# Mutational analysis of a minibinder against a BolA-like protein

## The sequences and the site

The target was a BolA-like protein from Chlamydomonadales, with the sequence: MAEASGPISNAIKTKLTEALQPTSMRLVNQSSAHSGHFGHDGSAASDSGETHFKLEVVSTRFDKMPMIKRHQLIYSLLDEEIKAGVHALTMSTKTPTEAAR

The starting design was a helical minibinder of 89 residues: SQKEILKKIKKIFDEFEKKFEEKAKEAEKLGDEEELEKISVPYAYLKMILINGKATEETLEEALEAFKALDEDFDVERKAFKKVFKEVQ

Each binding outcome was predicted from a modeled interface, so structures and outcomes alike were computed, not measured.

The site ran along a helical stretch of the target, from M67 and I68 past Q72 and Y75 to I82 and K83, then through a loop bearing H87 into the strand from A88 to K94. Binder helix 1 lay at the M67 end, helix 2 crossed the middle, and helix 3 reached target F38, H52 and H87. Each design was compared with the parent sequence, meaning the best obtained up to that point. Below, residues belong to the binder unless identified as the target's.

## E21S

The first mutation replaced E21, which rested against target I68 from helix 1, with serine. For the binder carrying E21S, the predicted association with the target was on par with that of the parent sequence, which was retained. Serine only grazed target I68, suggesting that the glutamate's contact with this nonpolar side chain had contributed little.

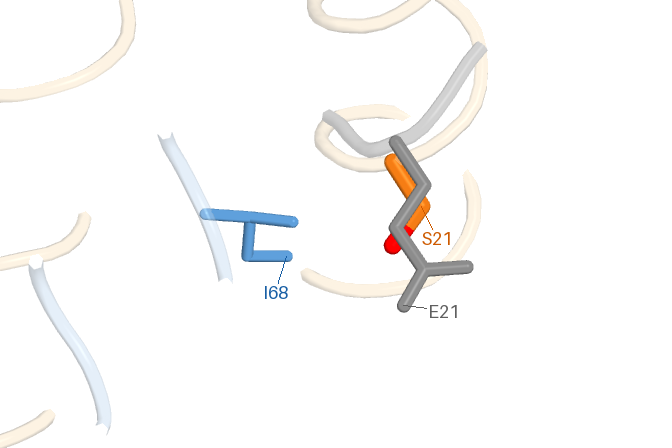
E21S beside target I68, with the old side chain in gray, the new one in orange and the target residue in blue. Only one of the repeated predictions is pictured each time, with dashes for its possible hydrogen bonds; the text counts only contacts that most of the models share.

## Y43T

Y43, in helix 2, lay against target I68 and Y75 and formed a hydrogen bond to target Q72. According to the prediction, Y43T probably impaired binding, and it was discarded. Threonine kept only a marginal contact with target Y75. Its short side chain apparently could not span the helical surface that the aromatic ring had covered.

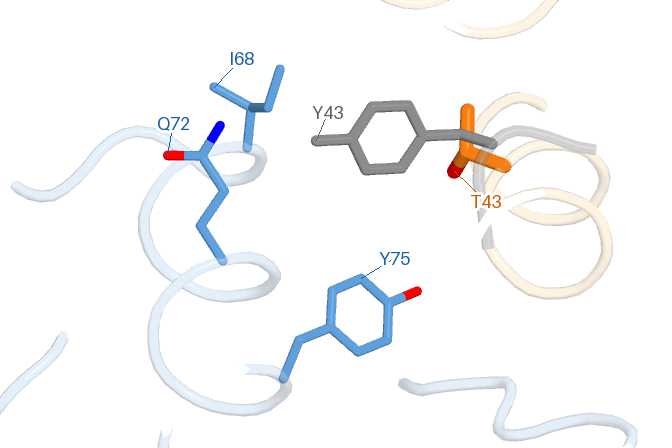
Y43T with target I68, Q72 and Y75.

## V41A

V41, also in helix 2, made no persistent contact with the target. By the model's reckoning, the V41A variant was a stronger binder than the parent sequence, and it became the new parent. Alanine made no persistent contact either, and E62 ceased to rest against target H52. The contacts did not explain the gain.

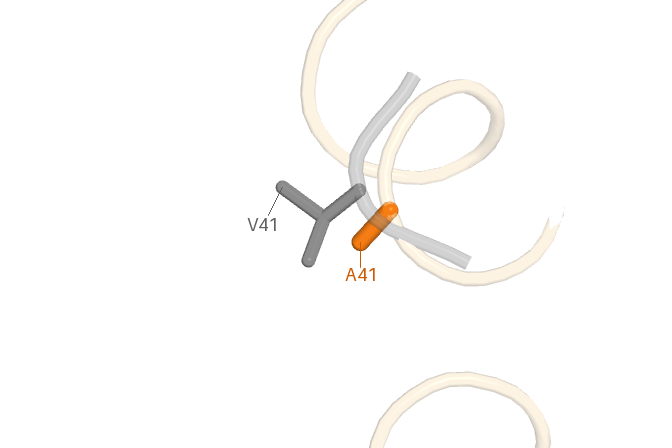
V41A, with no target residue near enough to be drawn.

## K47Q

K47 in helix 2 lay against target Y75. The K47Q substitution was predicted to be neutral with respect to affinity, and the parent sequence stood. Glutamine preserved the contact, which suggested that the ring needed a side chain to lie against more than it needed a positive charge.

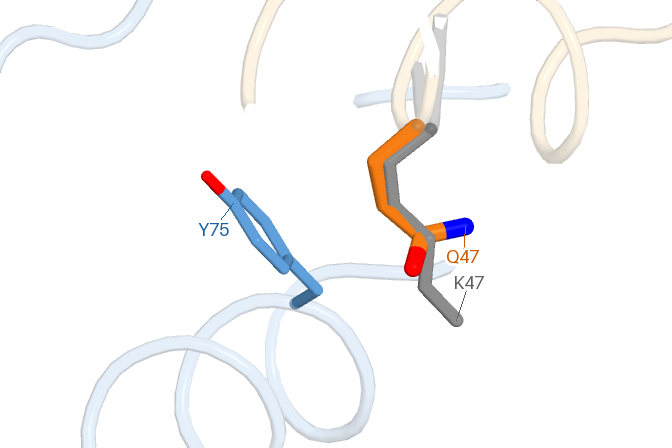
K47Q beside target Y75.

## E28K

This mutation reversed the charge of E28 in helix 1, which touched target M67 and formed a hydrogen bond to its backbone. With E28K applied, computed binding to the target was greatly reduced, and the glutamate was kept.

Lysine formed a salt bridge with target E98, but it also came close to the positive target R70, and it could not accept a backbone hydrogen bond as a carboxylate can. Hydrogen bonds from Y43 to target Q72 and from N52 to the backbone of target I82 also disappeared. These costs likely outweighed the new ion pair.

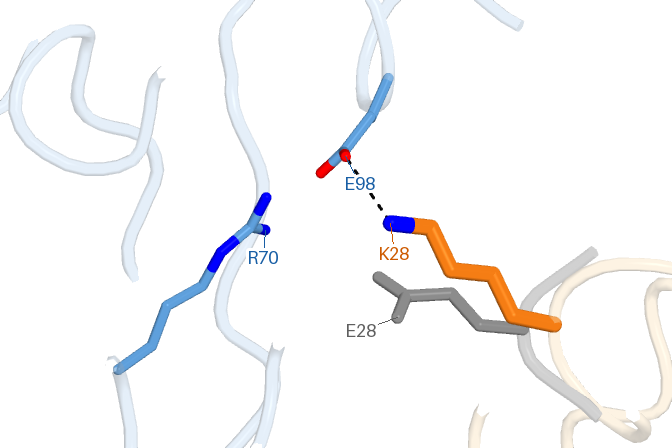
E28K with target R70 and E98, the old binder superimposed on the new pose.

## A44L

A44, in the middle of helix 2, only brushed target Y75. Swapped into the parent sequence, the A44L change severely impaired predicted binding and was rejected. Leucine reached target I68, H71 and Y75, and its backbone formed a hydrogen bond to the last of these. However, Y45 and M48 both lost target A88, and E21 lost target I68. The larger hydrophobic side chain may have acted as a wedge, gaining contacts at its neighbors' expense.

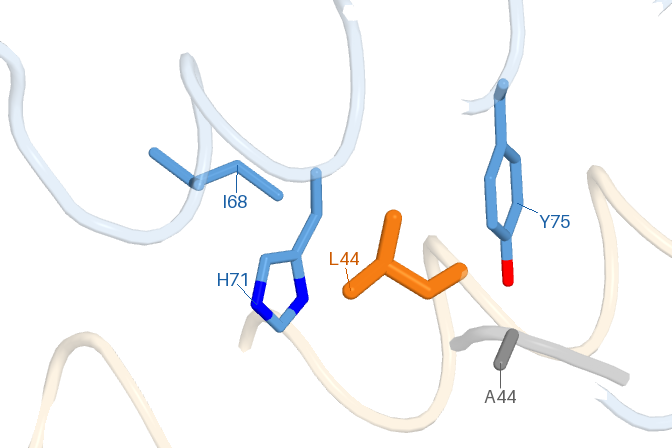
A44L among target I68, H71 and Y75.

## Y45K

Y45 in helix 2 rested on target A88. For the binder carrying Y45K, the modeled association matched that of the parent sequence, so the tyrosine remained. Lysine made only glancing contact with target H87 and A88, implying that the ring contributed little in this parent.

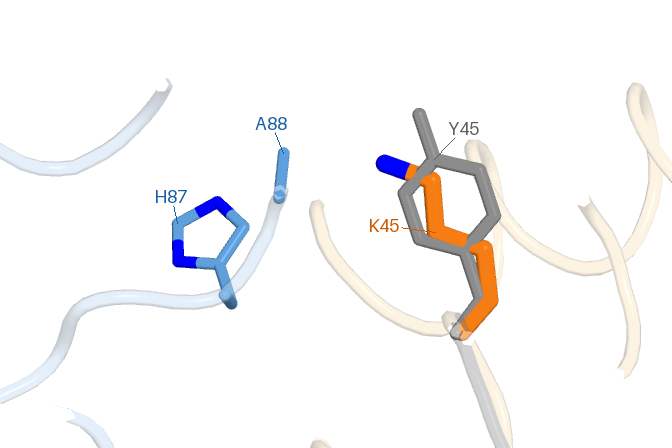
Y45K near target H87 and A88.

## I51V

Near the end of helix 2, I51 sat against target D79, I82 and K83. I51V probably weakened binding, as judged by the model, and was not adopted. Valine, one carbon smaller, reached only target I82, and N52 lost a hydrogen bond to the backbone of target K83. Reduced hydrophobic bulk was a plausible cause.

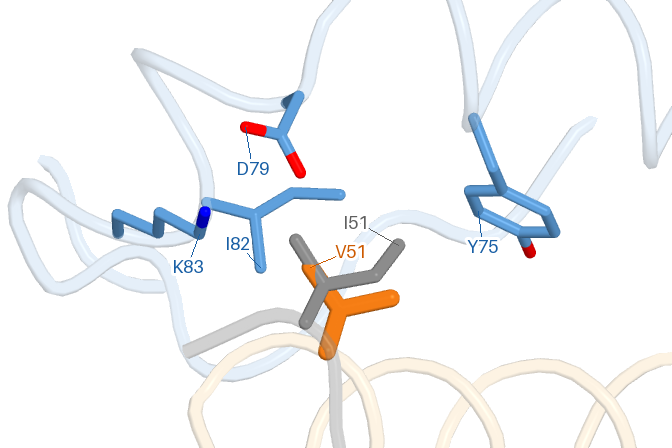
I51V with target Y75, D79, I82 and K83.

## I51Y, K54H and E58L

This design changed I51, with its contacts to target D79, I82 and K83, together with two charged residues. K54, in a loop, grazed target D41, while E58 in helix 3 lay near that same acid and formed a hydrogen bond to target H87. By the model's reckoning, the triple variant was a weaker binder than the parent sequence, which was retained.

Y51 kept the isoleucine's contacts and added a hydrogen bond to target D79, H54 made no lasting contact, and L58 touched target H87 without the hydrogen bond. The binder also shifted, losing the hydrogen bonds from E28 to target M67 and from Y43 to target Q72. That shift may have been costly, but no single mutation could be blamed.

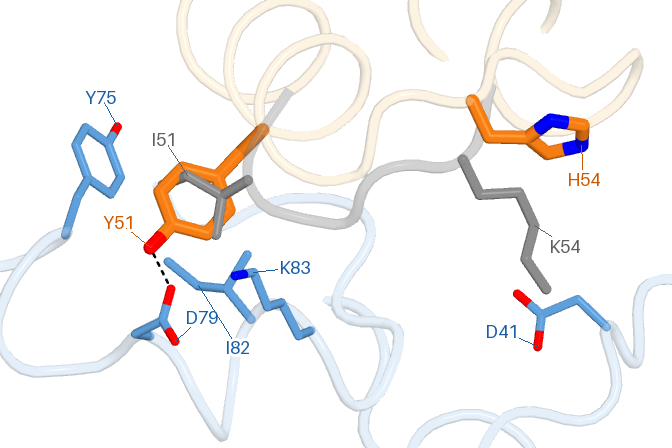
I51Y and K54H with target D41, Y75, D79, I82 and K83.

## E21A, K25D and K47Q

In helix 1, E21 touched target I68 and K25 had no stable partner; in helix 2, K47 lay against target Y75. Together, the E21A, K25D and K47Q substitutions enhanced predicted affinity, and all three entered the parent sequence.

A21 and Q47 kept the earlier contacts. D25 met target P66 and formed a hydrogen bond to the backbone of target M67, while E28 lost its own bond there and F20 gained target M67 and H71. A carboxylate suits the exposed backbone amides at the start of a helix, and K47Q alone had been neutral, so K25D was a plausible contributor, although it was never isolated.

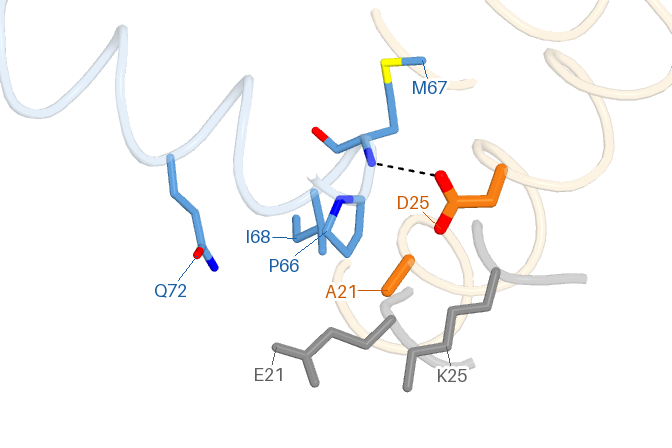
E21A and K25D with target P66, M67, I68 and Q72.

## M48A

M48 in helix 2 made broad contact with target Y75, I82, H87 and A88. With M48A applied, binding was predicted to be enhanced, and the mutation was carried forward. Alanine touched only target H87, but Y43 gained target H71, and Y45 gained contact with target H52 and a hydrogen bond to target H34. Removing the methionine may have let helix 2 settle so that its tyrosines engaged more fully.

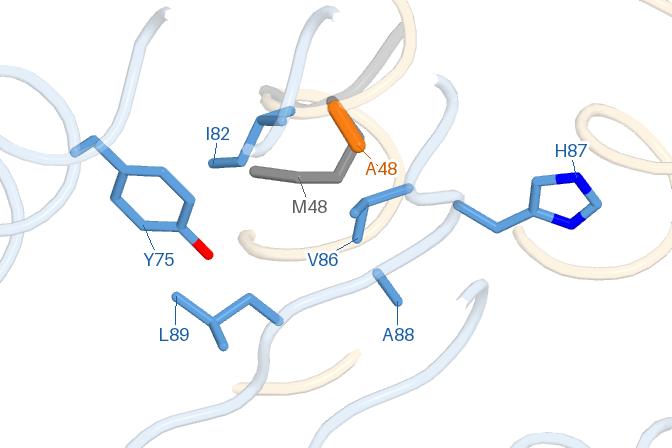
M48A with target Y75, I82, V86, H87, A88 and L89.

## A24L

A24 in helix 1 touched target M67. Swapped into the parent sequence, the A24L change did not alter predicted binding and was set aside. Leucine extended the contact to target I68 and H71, but F20 lost target M67, D25 lost target P66, and E28 lost a salt bridge to target K94. The gains and losses apparently canceled.

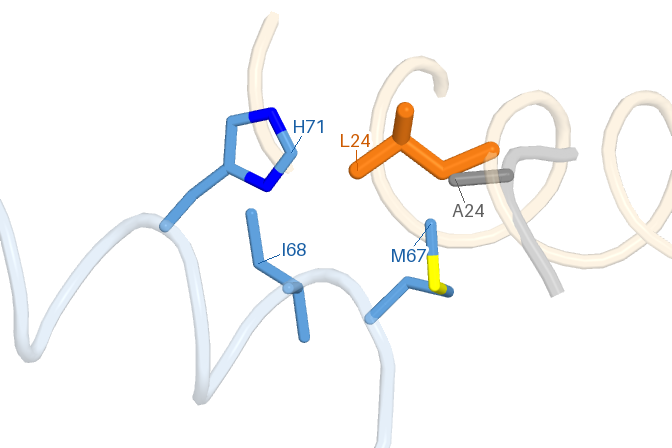
A24L against target M67, I68 and H71.

## G31W, Y43W and A44N

The loop residue G31 had no regular contact, whereas Y43 covered target I68, H71 and Y75, and A44 now rested on target A88 and T90. For the binder carrying all three mutations, the computed association was comparable to that of the parent sequence, and none was kept.

W31 reached target R101, and W43 retained the tyrosine's contacts while adding target Q72. N44 formed hydrogen bonds to the backbone of target L89 and, through its own backbone, to target Y75. Losses at F20 and E28 may have offset these additions. Position 44 thus accommodated a polar residue larger than alanine, at least in this combination.

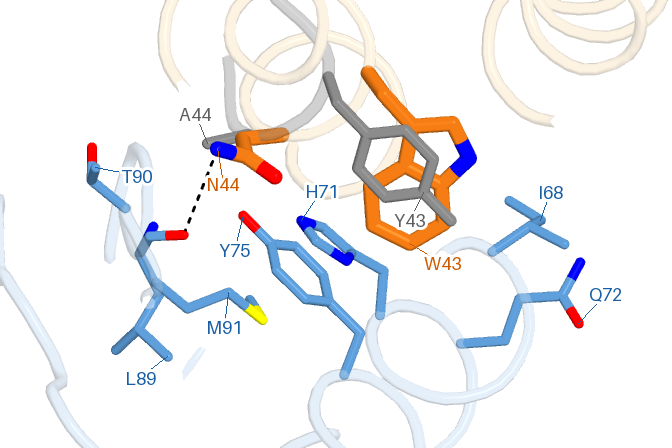
A44N and Y43W with target I68, H71, Q72, Y75, L89, T90 and M91.

## I51L

In this parent sequence, I51 contacted target Y75, I82 and K83. The prediction was that I51L probably made no difference to binding, and isoleucine stayed. Leucine touched only target I82, as valine had, so these contacts did not explain their different outcomes. Preserving the isoleucine's volume may have mattered, though the parent had also changed in between.

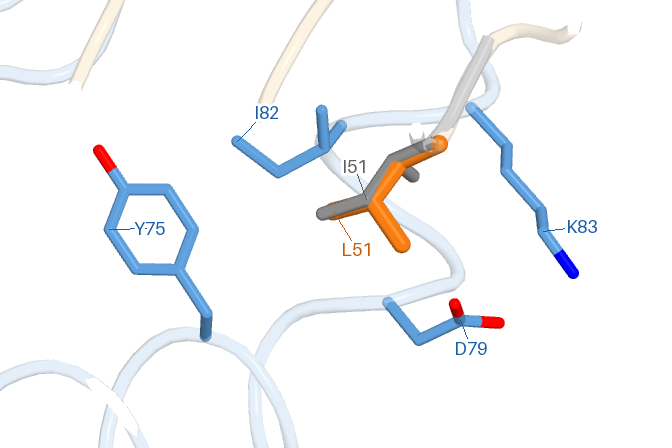
I51L with target Y75, D79, I82 and K83.

## F20A, L36K and T59V

F20 in helix 1 covered target M67, I68 and H71, L36 in helix 2 skimmed target M67 and K94, and T59 in helix 3 touched target H87. The model rated the variant with F20A, L36K and T59V a weaker binder than the parent sequence, and it was dropped.

A20 retained only target I68, K36 lay against target M67, and V59 kept target H87. Both D25 contacts were lost, as was that between E28 and target M67. Removing the phenyl ring may have loosened helix 1, but this design could not separate the three effects.

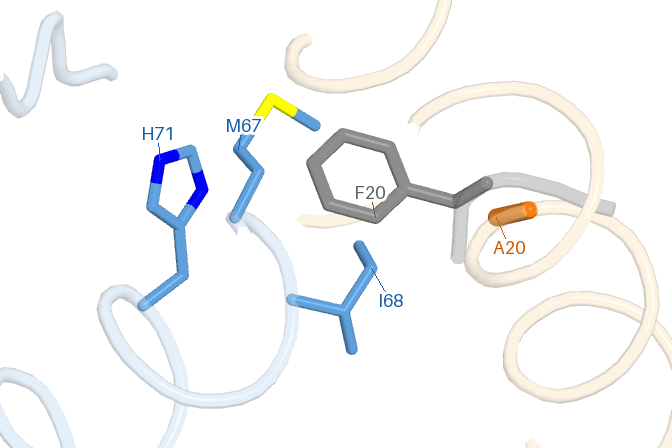
F20A with target M67, I68 and H71.

## L36K

L36, at the fringe of target M67 and K94, was next mutated alone. The L36K substitution was neutral with respect to computed affinity, leaving the parent sequence unchanged. Lysine approached the like-charged target K94, whose salt bridge with E28 was lost, without evident cost. This pointed to F20A, T59V or the combination as the source of the preceding loss, with the contacts implicating F20A.

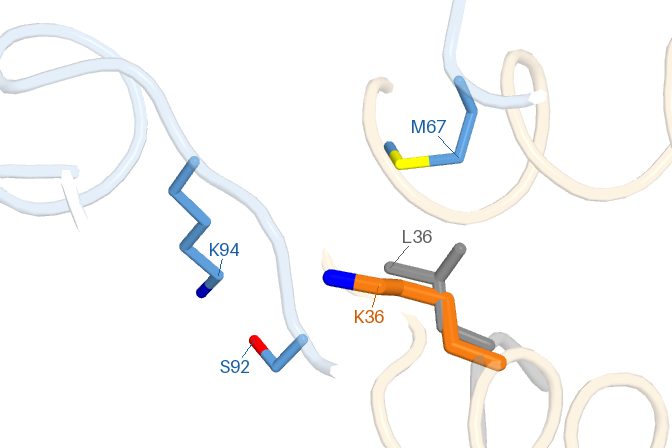
L36K near target M67, S92 and K94.

## L30A

L30 in helix 1 had no sustained contact with the target. With L30A applied, binding was expected to be maintained, and the parent sequence was kept. Alanine made no sustained contact either, consistent with a position outside the interface.

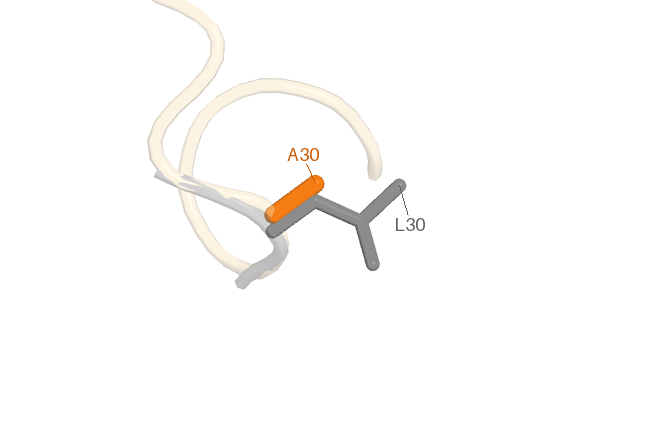
L30A, with no target residue close enough to be shown.

## The final design

The best design carried E21A, K25D, V41A, K47Q and M48A, and was predicted to bind far better than the starting design, through a confidently modeled interface. Its sequence was: SQKEILKKIKKIFDEFEKKFAEKADEAEKLGDEEELEKISAPYAYLQAILINGKATEETLEEALEAFKALDEDFDVERKAFKKVFKEVQ

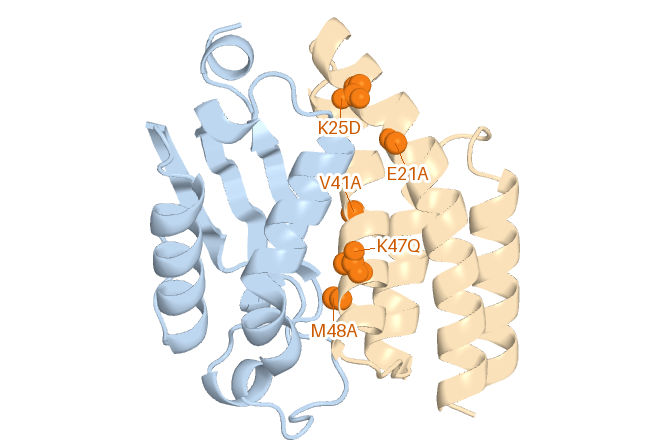
The final complex, with the target in pale blue, the binder in pale orange and the side chains that differ from the start as orange spheres.

## What the target wanted from a binder

The predictions favored aromatic cover for the target's helical surface, with F20 over target M67, I68 and H71, and Y43 over target I68, H71 and Y75. At position 51 they favored isoleucine or leucine against target I82. Acidic residues suited the helix 1 end, where D25 met the backbone of target M67 and E28 paired with target K94 and R101. At the other end, Y45, N52, E58 and E62 supplied hydrogen bonds, although their individual importance was not established.

Alanine was favored over methionine at position 48, over leucine at 44 and, for no visible reason, over valine at 41. Positions 21, 24, 30, 36 and 47 tolerated the replacements tried. The predictions argued most strongly against lysine at 28 and leucine at 44, and also against threonine at 43 and valine at 51. Overall, they favored small side chains where helix 2 crossed the middle of the site, flanked by larger hydrophobic ones, and did not reward contacts gained at the expense of neighboring residues.